A binder for this site on the DUF1465 family protein from a Rhodospirillaceae bacterium faces a mixed surface: it has to cover greasy helical side chains while accommodating the acids, bases and hydroxyls among them. All structures and outcomes here come from computational prediction and may differ from real binding.

Target sequence: MRETNSFPFIDKTYHDTMDLLTEARTFAAFQRTSANDNGDSFEKFFITSETSRLVSHLTNVMTWVLWHKAANSGEVSVSKAQKMGKKHLDPEIFSERQTDHDIDLPRILESLMGRADLLHARVSRLSKMVH

Starting minibinder, 63 residues: SSSSSDAGLSPEQRARKAFLESQLSINRSQIEKYRKMGMQPPVNVLEQDVDDTVDAIDAIDAA

Folding the sequences together gives this model.
């Protein structure tokens, strides 16, 4: 079986991941400049920490996607891309998200986190389909 | 709004251009990270996307 078209949705997945990463970084910048928010300093620290985790999460998904885009272009084999990318989908990296009920997260951040979870699940399924 | 290139753009075009400029910044940051990690195939993919993103921004400015 040739390796062509092994990842038919990789371009869409790349654009979805890049868009989400862009939104997450835009939120992070907005949060850093929000001087009129008199929220609890622990709350602000927690939100900042969760935002950094989200960006790191999306960066790991992006790494997997980039290796497979390189495979789709023929620069590397699909086998090489799978080997290099699979550690970035490790469930342990993504399972550390907290559902802390003591801190209300901004709705924008909650939405981004949920979309990142769905994206990771989609990429994990795609990774298993290739072998 | 201090740039004359933005003066002729619709609100939708300005928003799209700003979003693309944010993505360009992210791409360049990611390229730096992948280079430090020695991951050249990701760098090559992102460098092509930088070129495509610049072209998209230029197309907005030319419209």
């Amino acid at each position: 079986m040739r390796e062509t078209n092994s990842f038919p949705f990789i371009d869409k997945t790349y654009h979805d991941t890049m868009d989400l990463l862009t939104e997450a970084r835009t939120f992070a910048a907005f949060q850093r400049t929000s001087a009129n928010d008199n929220g609890d300093s622990f709350e602000k620290f927690f939100i900042t920490s969760e935002t950094s985790r989200l960006v790191s999460h999306l960066t790991n998904v992006m790494t997997w996607v980039l290796w497979h885009k390189a495979a789709n272009s023929g620069e590397v084999s699909v086998s090489k891309a799978q080997k290099m990318g699979k550690k970035h989908l490790d469930p342990e990296i993504f399972s550390e998200r907290q559902t802390d009920h003591d801190i209300d997260l901004p709705r924008i951040l909650e939405s981004l986190m949920g979309r990142a979870d769905l994206l990771h699940a989609r990429v994990s399924r795609l990774s298993k389909m290739v072998h | 709004s201090s740039s004359s290139s933005d003066a002729g753009l619709s609100p939708e075009q300005r928003a799209r251009k700003a979003f693309l400029e944010s993505q360009l910044s992210i791409n360049r940051s990611q390229i730096e990270k992948y280079r430090k990690m020695g991951m050249q195939p990701p760098v090559n993919v992102l460098e092509q996307d930088v070129d495509d993103t610049v072209d998209a921004i230029d197309a907005i400015d030319a419209a």

The binder's second helix lays F19, Q23 and I26 along the target stretch from M18 to R25. Binder Y34, loop residue M39 and the third helix gather around target L66 and W67, with polar links to T63, E75 and Y14. Each step swaps binder residues in the baseline, the best design so far.

## Step 1: positions 19, 30 and 46

The mutant carrying F19N, Q30F and L46F shows diminished predicted binding. The binder shifts to another pose. Position 19 leaves target D19, T22 and E23, the new F30 lies against target T63, L66 and W67, and position 46 trades target Y14 and L66 for H88. The added aromatic bulk may favor this rearrangement, but no single swap can be blamed.

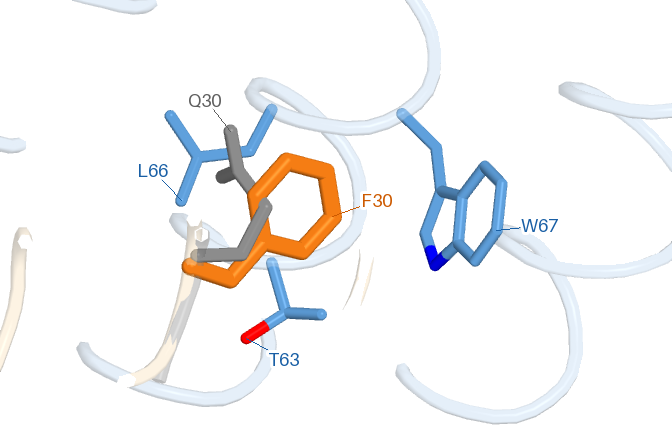
Q30F beside target T63, L66 and W67, with the old binder overlaid on the new pose, the old side chain gray, the new one orange and target residues blue. Only one of the repeated predictions is pictured each time, with dashes for its possible hydrogen bonds; the description keeps to bonds found in a majority of the models.

## Step 2: position 44

With N44D, predicted affinity falls far below the baseline. The third-helix asparagine hydrogen-bonds to target E75, whereas the aspartate variant has no reliable placement on the target. Setting one carboxylate beside another probably causes repulsion.

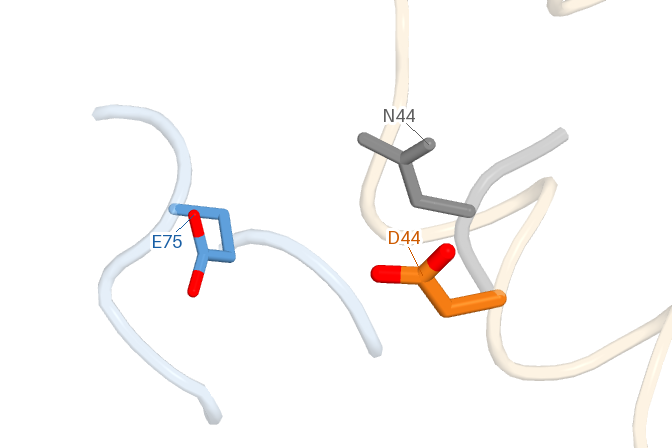
N44D with target E75.

## Step 3: position 26

The outcome of I26W is a predicted gain in binding. Isoleucine touches target L21, T22 and R25. Tryptophan gives up T22 but reaches M18, T59 and M62, plausibly burying more nonpolar surface. Binder S22 also gains hydrogen bonding to target R25, while Q23 loses its bond to target D19. W26 enters the baseline.

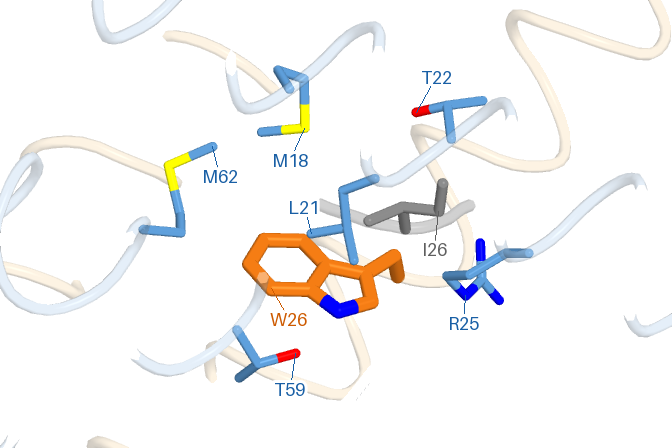
I26W among target M18, L21, T22, R25, T59 and M62.

## Step 4: position 46

The L46I mutant has greatly diminished predicted binding. Both isomers touch target L66, although binder W26 loses target M62. Branching next to the backbone may fit poorly in the third helix, but the contacts do not explain so large a drop.

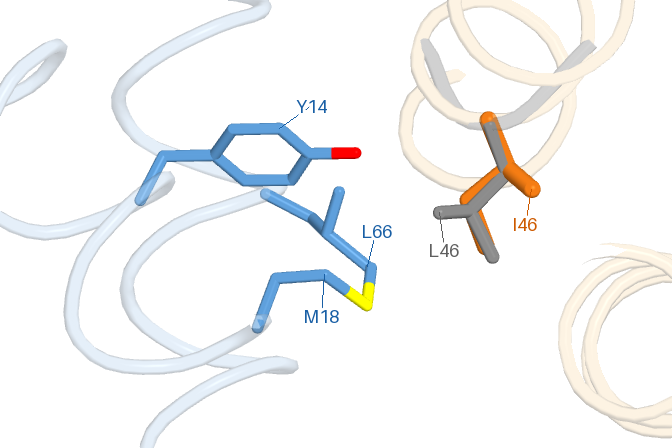
L46I near target Y14, M18 and L66.

## Step 5: position 42

P42A brings a steep decline from the baseline in modelled affinity. Proline rests against target L66 and W67, and with alanine the model cannot place the binder convincingly. The ring may both fill this spot and shape the beginning of the third helix.

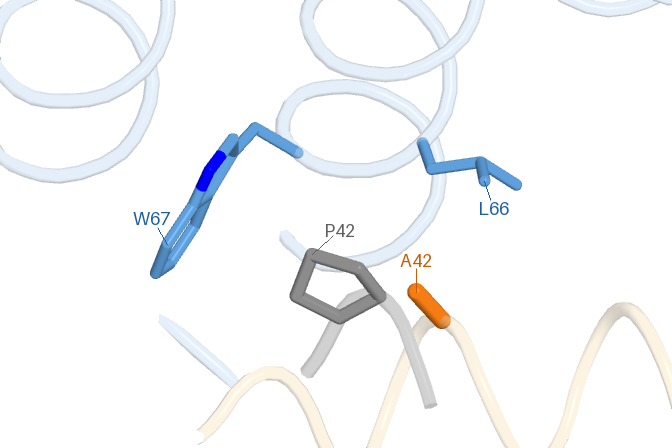
P42A beside target L66 and W67.

## Step 6: positions 27, 30 and 48

Together, N27K, Q30L and Q48R give a predicted gain in binding. K27 sits more fully against target M18 than asparagine does. L30 lightly brushes target M18, L21, T59 and M62, a largely nonpolar patch, while R48 forms a salt bridge to target E75 where glutamine has no lasting contact. Binder Q23 recovers its bond to target D19, and S25 replaces S22 as the partner of target R25. The credit cannot be divided, and all three swaps carry forward.

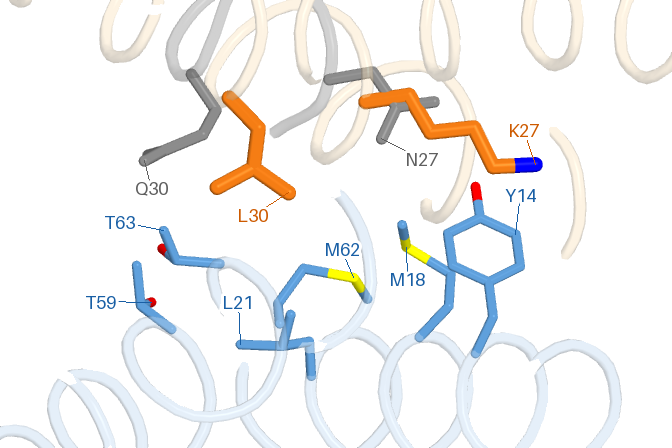
Q30L and N27K near target Y14, M18, L21, T59, M62 and T63.

## Step 7: position 25

In the S25D mutant, predicted binding is preserved. The binder's serine hydrogen-bonds to target R25, while aspartate only grazes it and forms no salt bridge despite the opposite charge. That hydrogen bond seems dispensable. The baseline keeps serine.

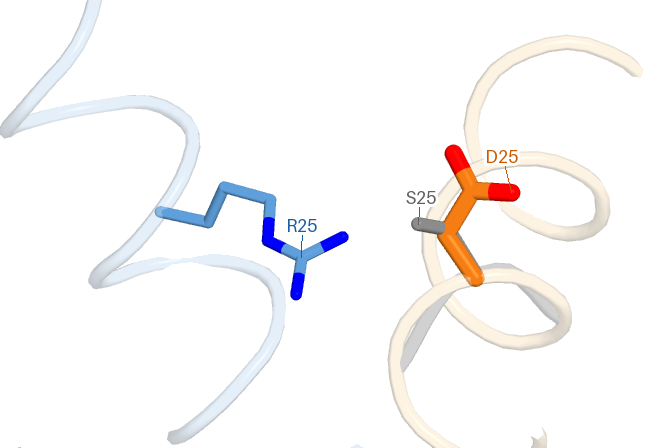
S25D with target R25.

## Step 8: position 26

W26V improves on the baseline in predicted affinity. By now tryptophan occupies a different setting, touching target L21, T22, R25 and V55 and bonding to the L21 backbone. Valine loses that bond and V55, but keeps the rest and adds M18. Target R25 switches its hydrogen bond from binder S25 to S29. With K27 and L30 nearby, a compact side chain may fit better, so the preferred size appears to depend on the neighbors. V26 is retained.

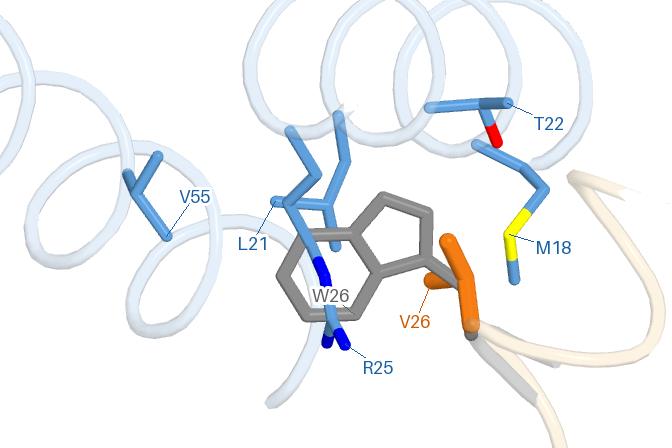
W26V among target M18, L21, T22, R25 and V55.

## Step 9: position 33

The outcome of K33S is no real change in predicted binding. Lysine leans on target T59, whereas serine holds no persistent contact, and binder V26 slips off target M18. Neither loss seems costly here. K33 stays.

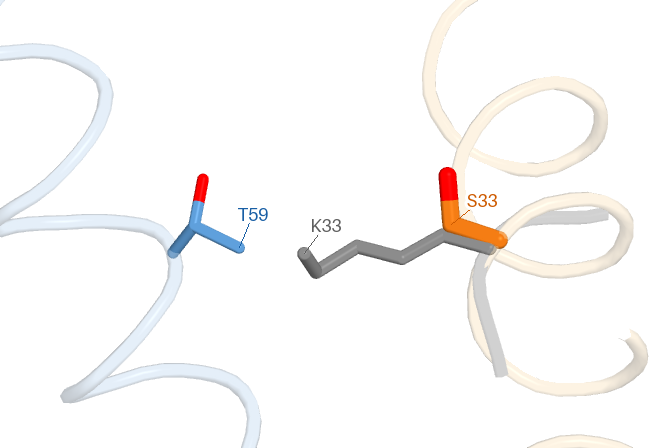
K33S with target T59.

## Step 10: position 22

The S22D mutant leaves modelled binding about where it is. Serine and aspartate both skim target T22 and T26, so the new charge probably has little to act on. The baseline is unchanged.

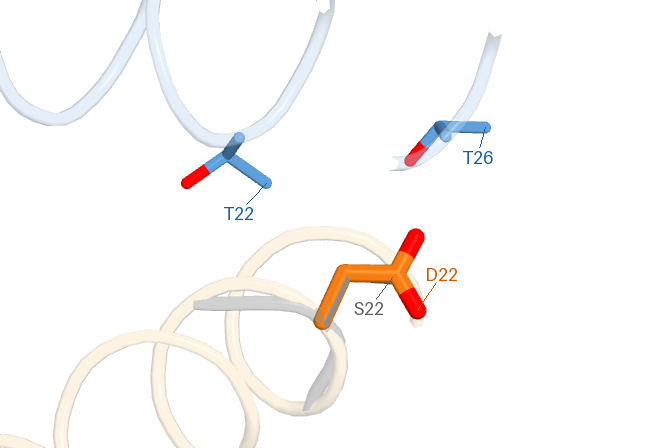
S22D near target T22 and T26.

## Step 11: positions 34, 41 and 49

Combining Y34H, P41E and D49Q lowers predicted affinity from the baseline. H34 keeps the hydrogen bond to target T63 but loses L66. E41 still touches target W67 and V76 and adds a salt bridge to K80, while Q49 maintains the bond to target Y14. Reduced cover of L66 or the loss of proline's rigidity could outweigh the new ion pair, though the swaps are not separated. None is kept.

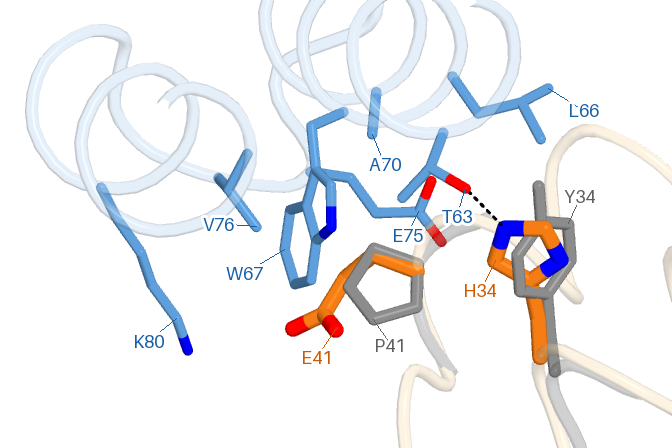
P41E and Y34H near target T63, L66, W67, A70, E75, V76 and K80.

## Step 12: position 33

K33Y makes no real difference to predicted binding. Tyrosine takes over lysine's contact with target T59, and binder L30 settles against target L21. With long, small and aromatic side chains all faring alike, position 33 looks permissive. Lysine remains.

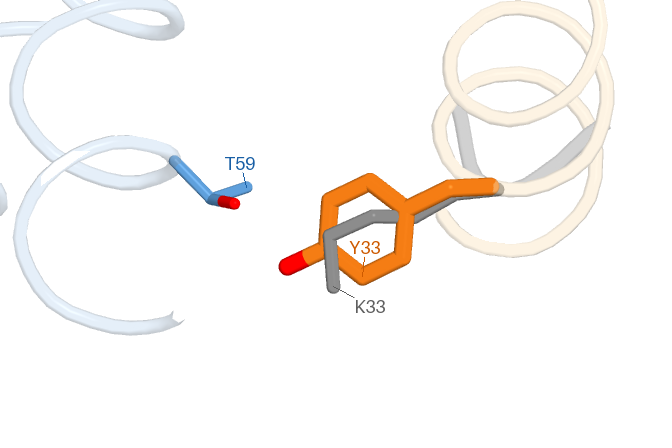
K33Y with target T59.

## Step 13: positions 19, 26 and 34

The mutant with F19K, V26Q and Y34Q has diminished predicted binding. K19 lets go of target D19 and T22. Q26 retains target M18 and L21 but loses T22 and R25, and Q34 still bonds to target T63 without lying against it. Binder Q23 also leaves target T22. Replacing nonpolar and aromatic surface with flexible polar chains may loosen the second helix. The baseline stands.

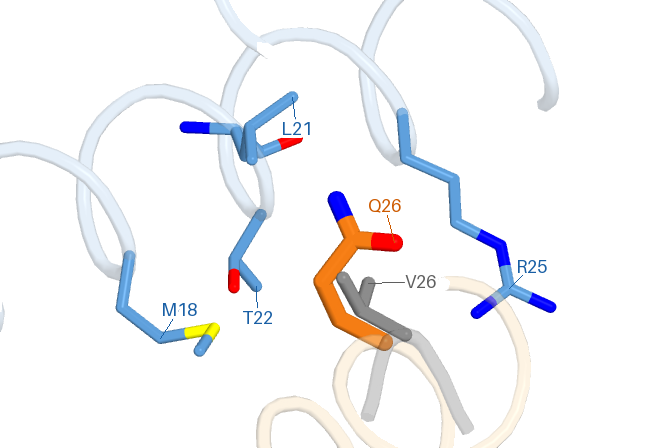
V26Q among target M18, L21, T22 and R25.

## Step 14: position 19

F19K alone produces no clear departure from the baseline in predicted affinity. Lysine exchanges phenylalanine's contact with target D19 and T22 for a salt bridge to D19, apparently an even trade. This points toward V26Q, Y34Q or the combination as the source of the previous loss. F19 is kept.

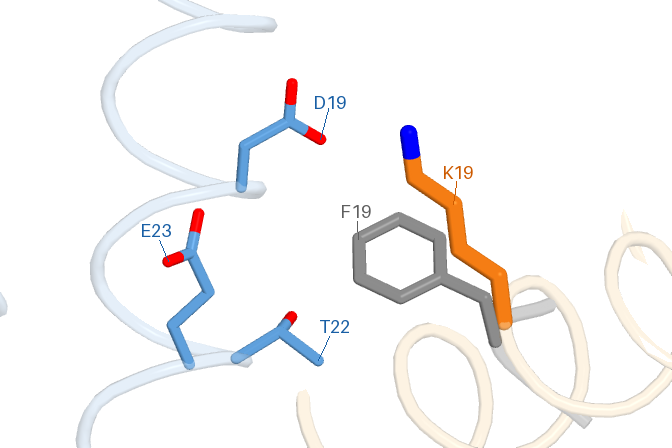
F19K near target D19, T22 and E23.

## Step 15: position 44

The outcome of N44F is essentially unchanged predicted binding. Phenylalanine lies against target E75 without a hydrogen bond, and binder R48 loses its salt bridge to the same residue. Neither polar link appears essential, which supports charge as the trouble with N44D. Asparagine stays.

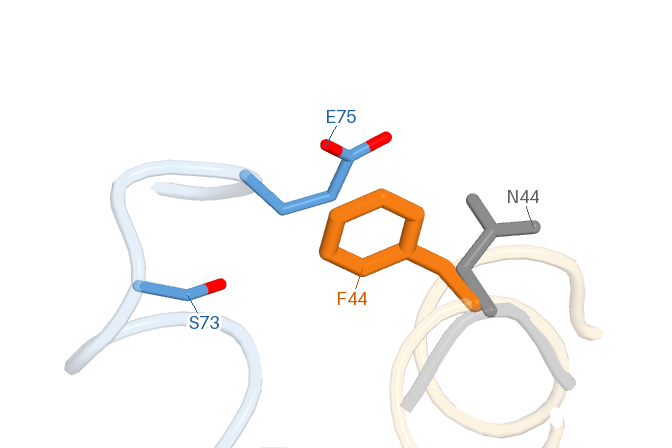
N44F near target S73 and E75.

## Step 16: position 30

The L30I mutant shows diminished predicted binding. Isoleucine keeps faint contact with target M18, L21 and M62 but no longer reaches T59. So small a change hardly explains the result, although leucine's shape and greater helix preference may matter. L30 is retained.

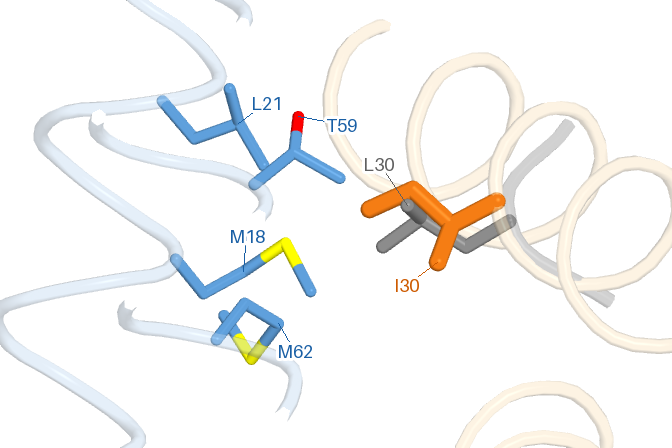
L30I among target M18, L21, T59 and M62.

## The resulting design

The best design overall comes from step 8 and differs from the start by I26V, N27K, Q30L and Q48R. Its predicted binding is far better than the start's, and its interface is modelled with confidence.

Final sequence: SSSSSDAGLSPEQRARKAFLESQLSVKRSLIEKYRKMGMQPPVNVLERDVDDTVDAIDAIDAA

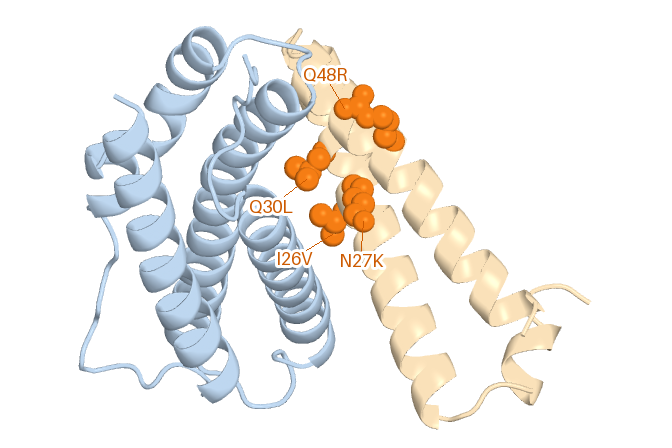
The whole final complex, with the target pale blue, the binder pale orange and side chains that differ from the start as orange spheres.

## What the target wants

The predictions favor close nonpolar contact in two areas. At target M18, L21 and T22, they prefer a hydrophobic residue at binder position 26, with valine ahead of tryptophan once K27 and L30 are present. Around target L66 and W67, they favor keeping P42 and L46, supported by Y34, M39, P41 and V45. Binder Q23, Y34 and D49 supply hydrogen bonds to target D19, T63 and Y14, though their individual worth is untested.

Binder positions 19, 22, 25 and 33 tolerate the single swaps tried, and position 44 accepts an amide or an aromatic ring. A new salt bridge does not by itself ensure a predicted gain. The predictions argue against an acid at 44 facing target E75, alanine in place of P42, and isoleucine for leucine at 30 or 46. More tentatively, since the evidence comes from combined swaps, they discourage glutamine at 26 and smaller polar replacements for Y34.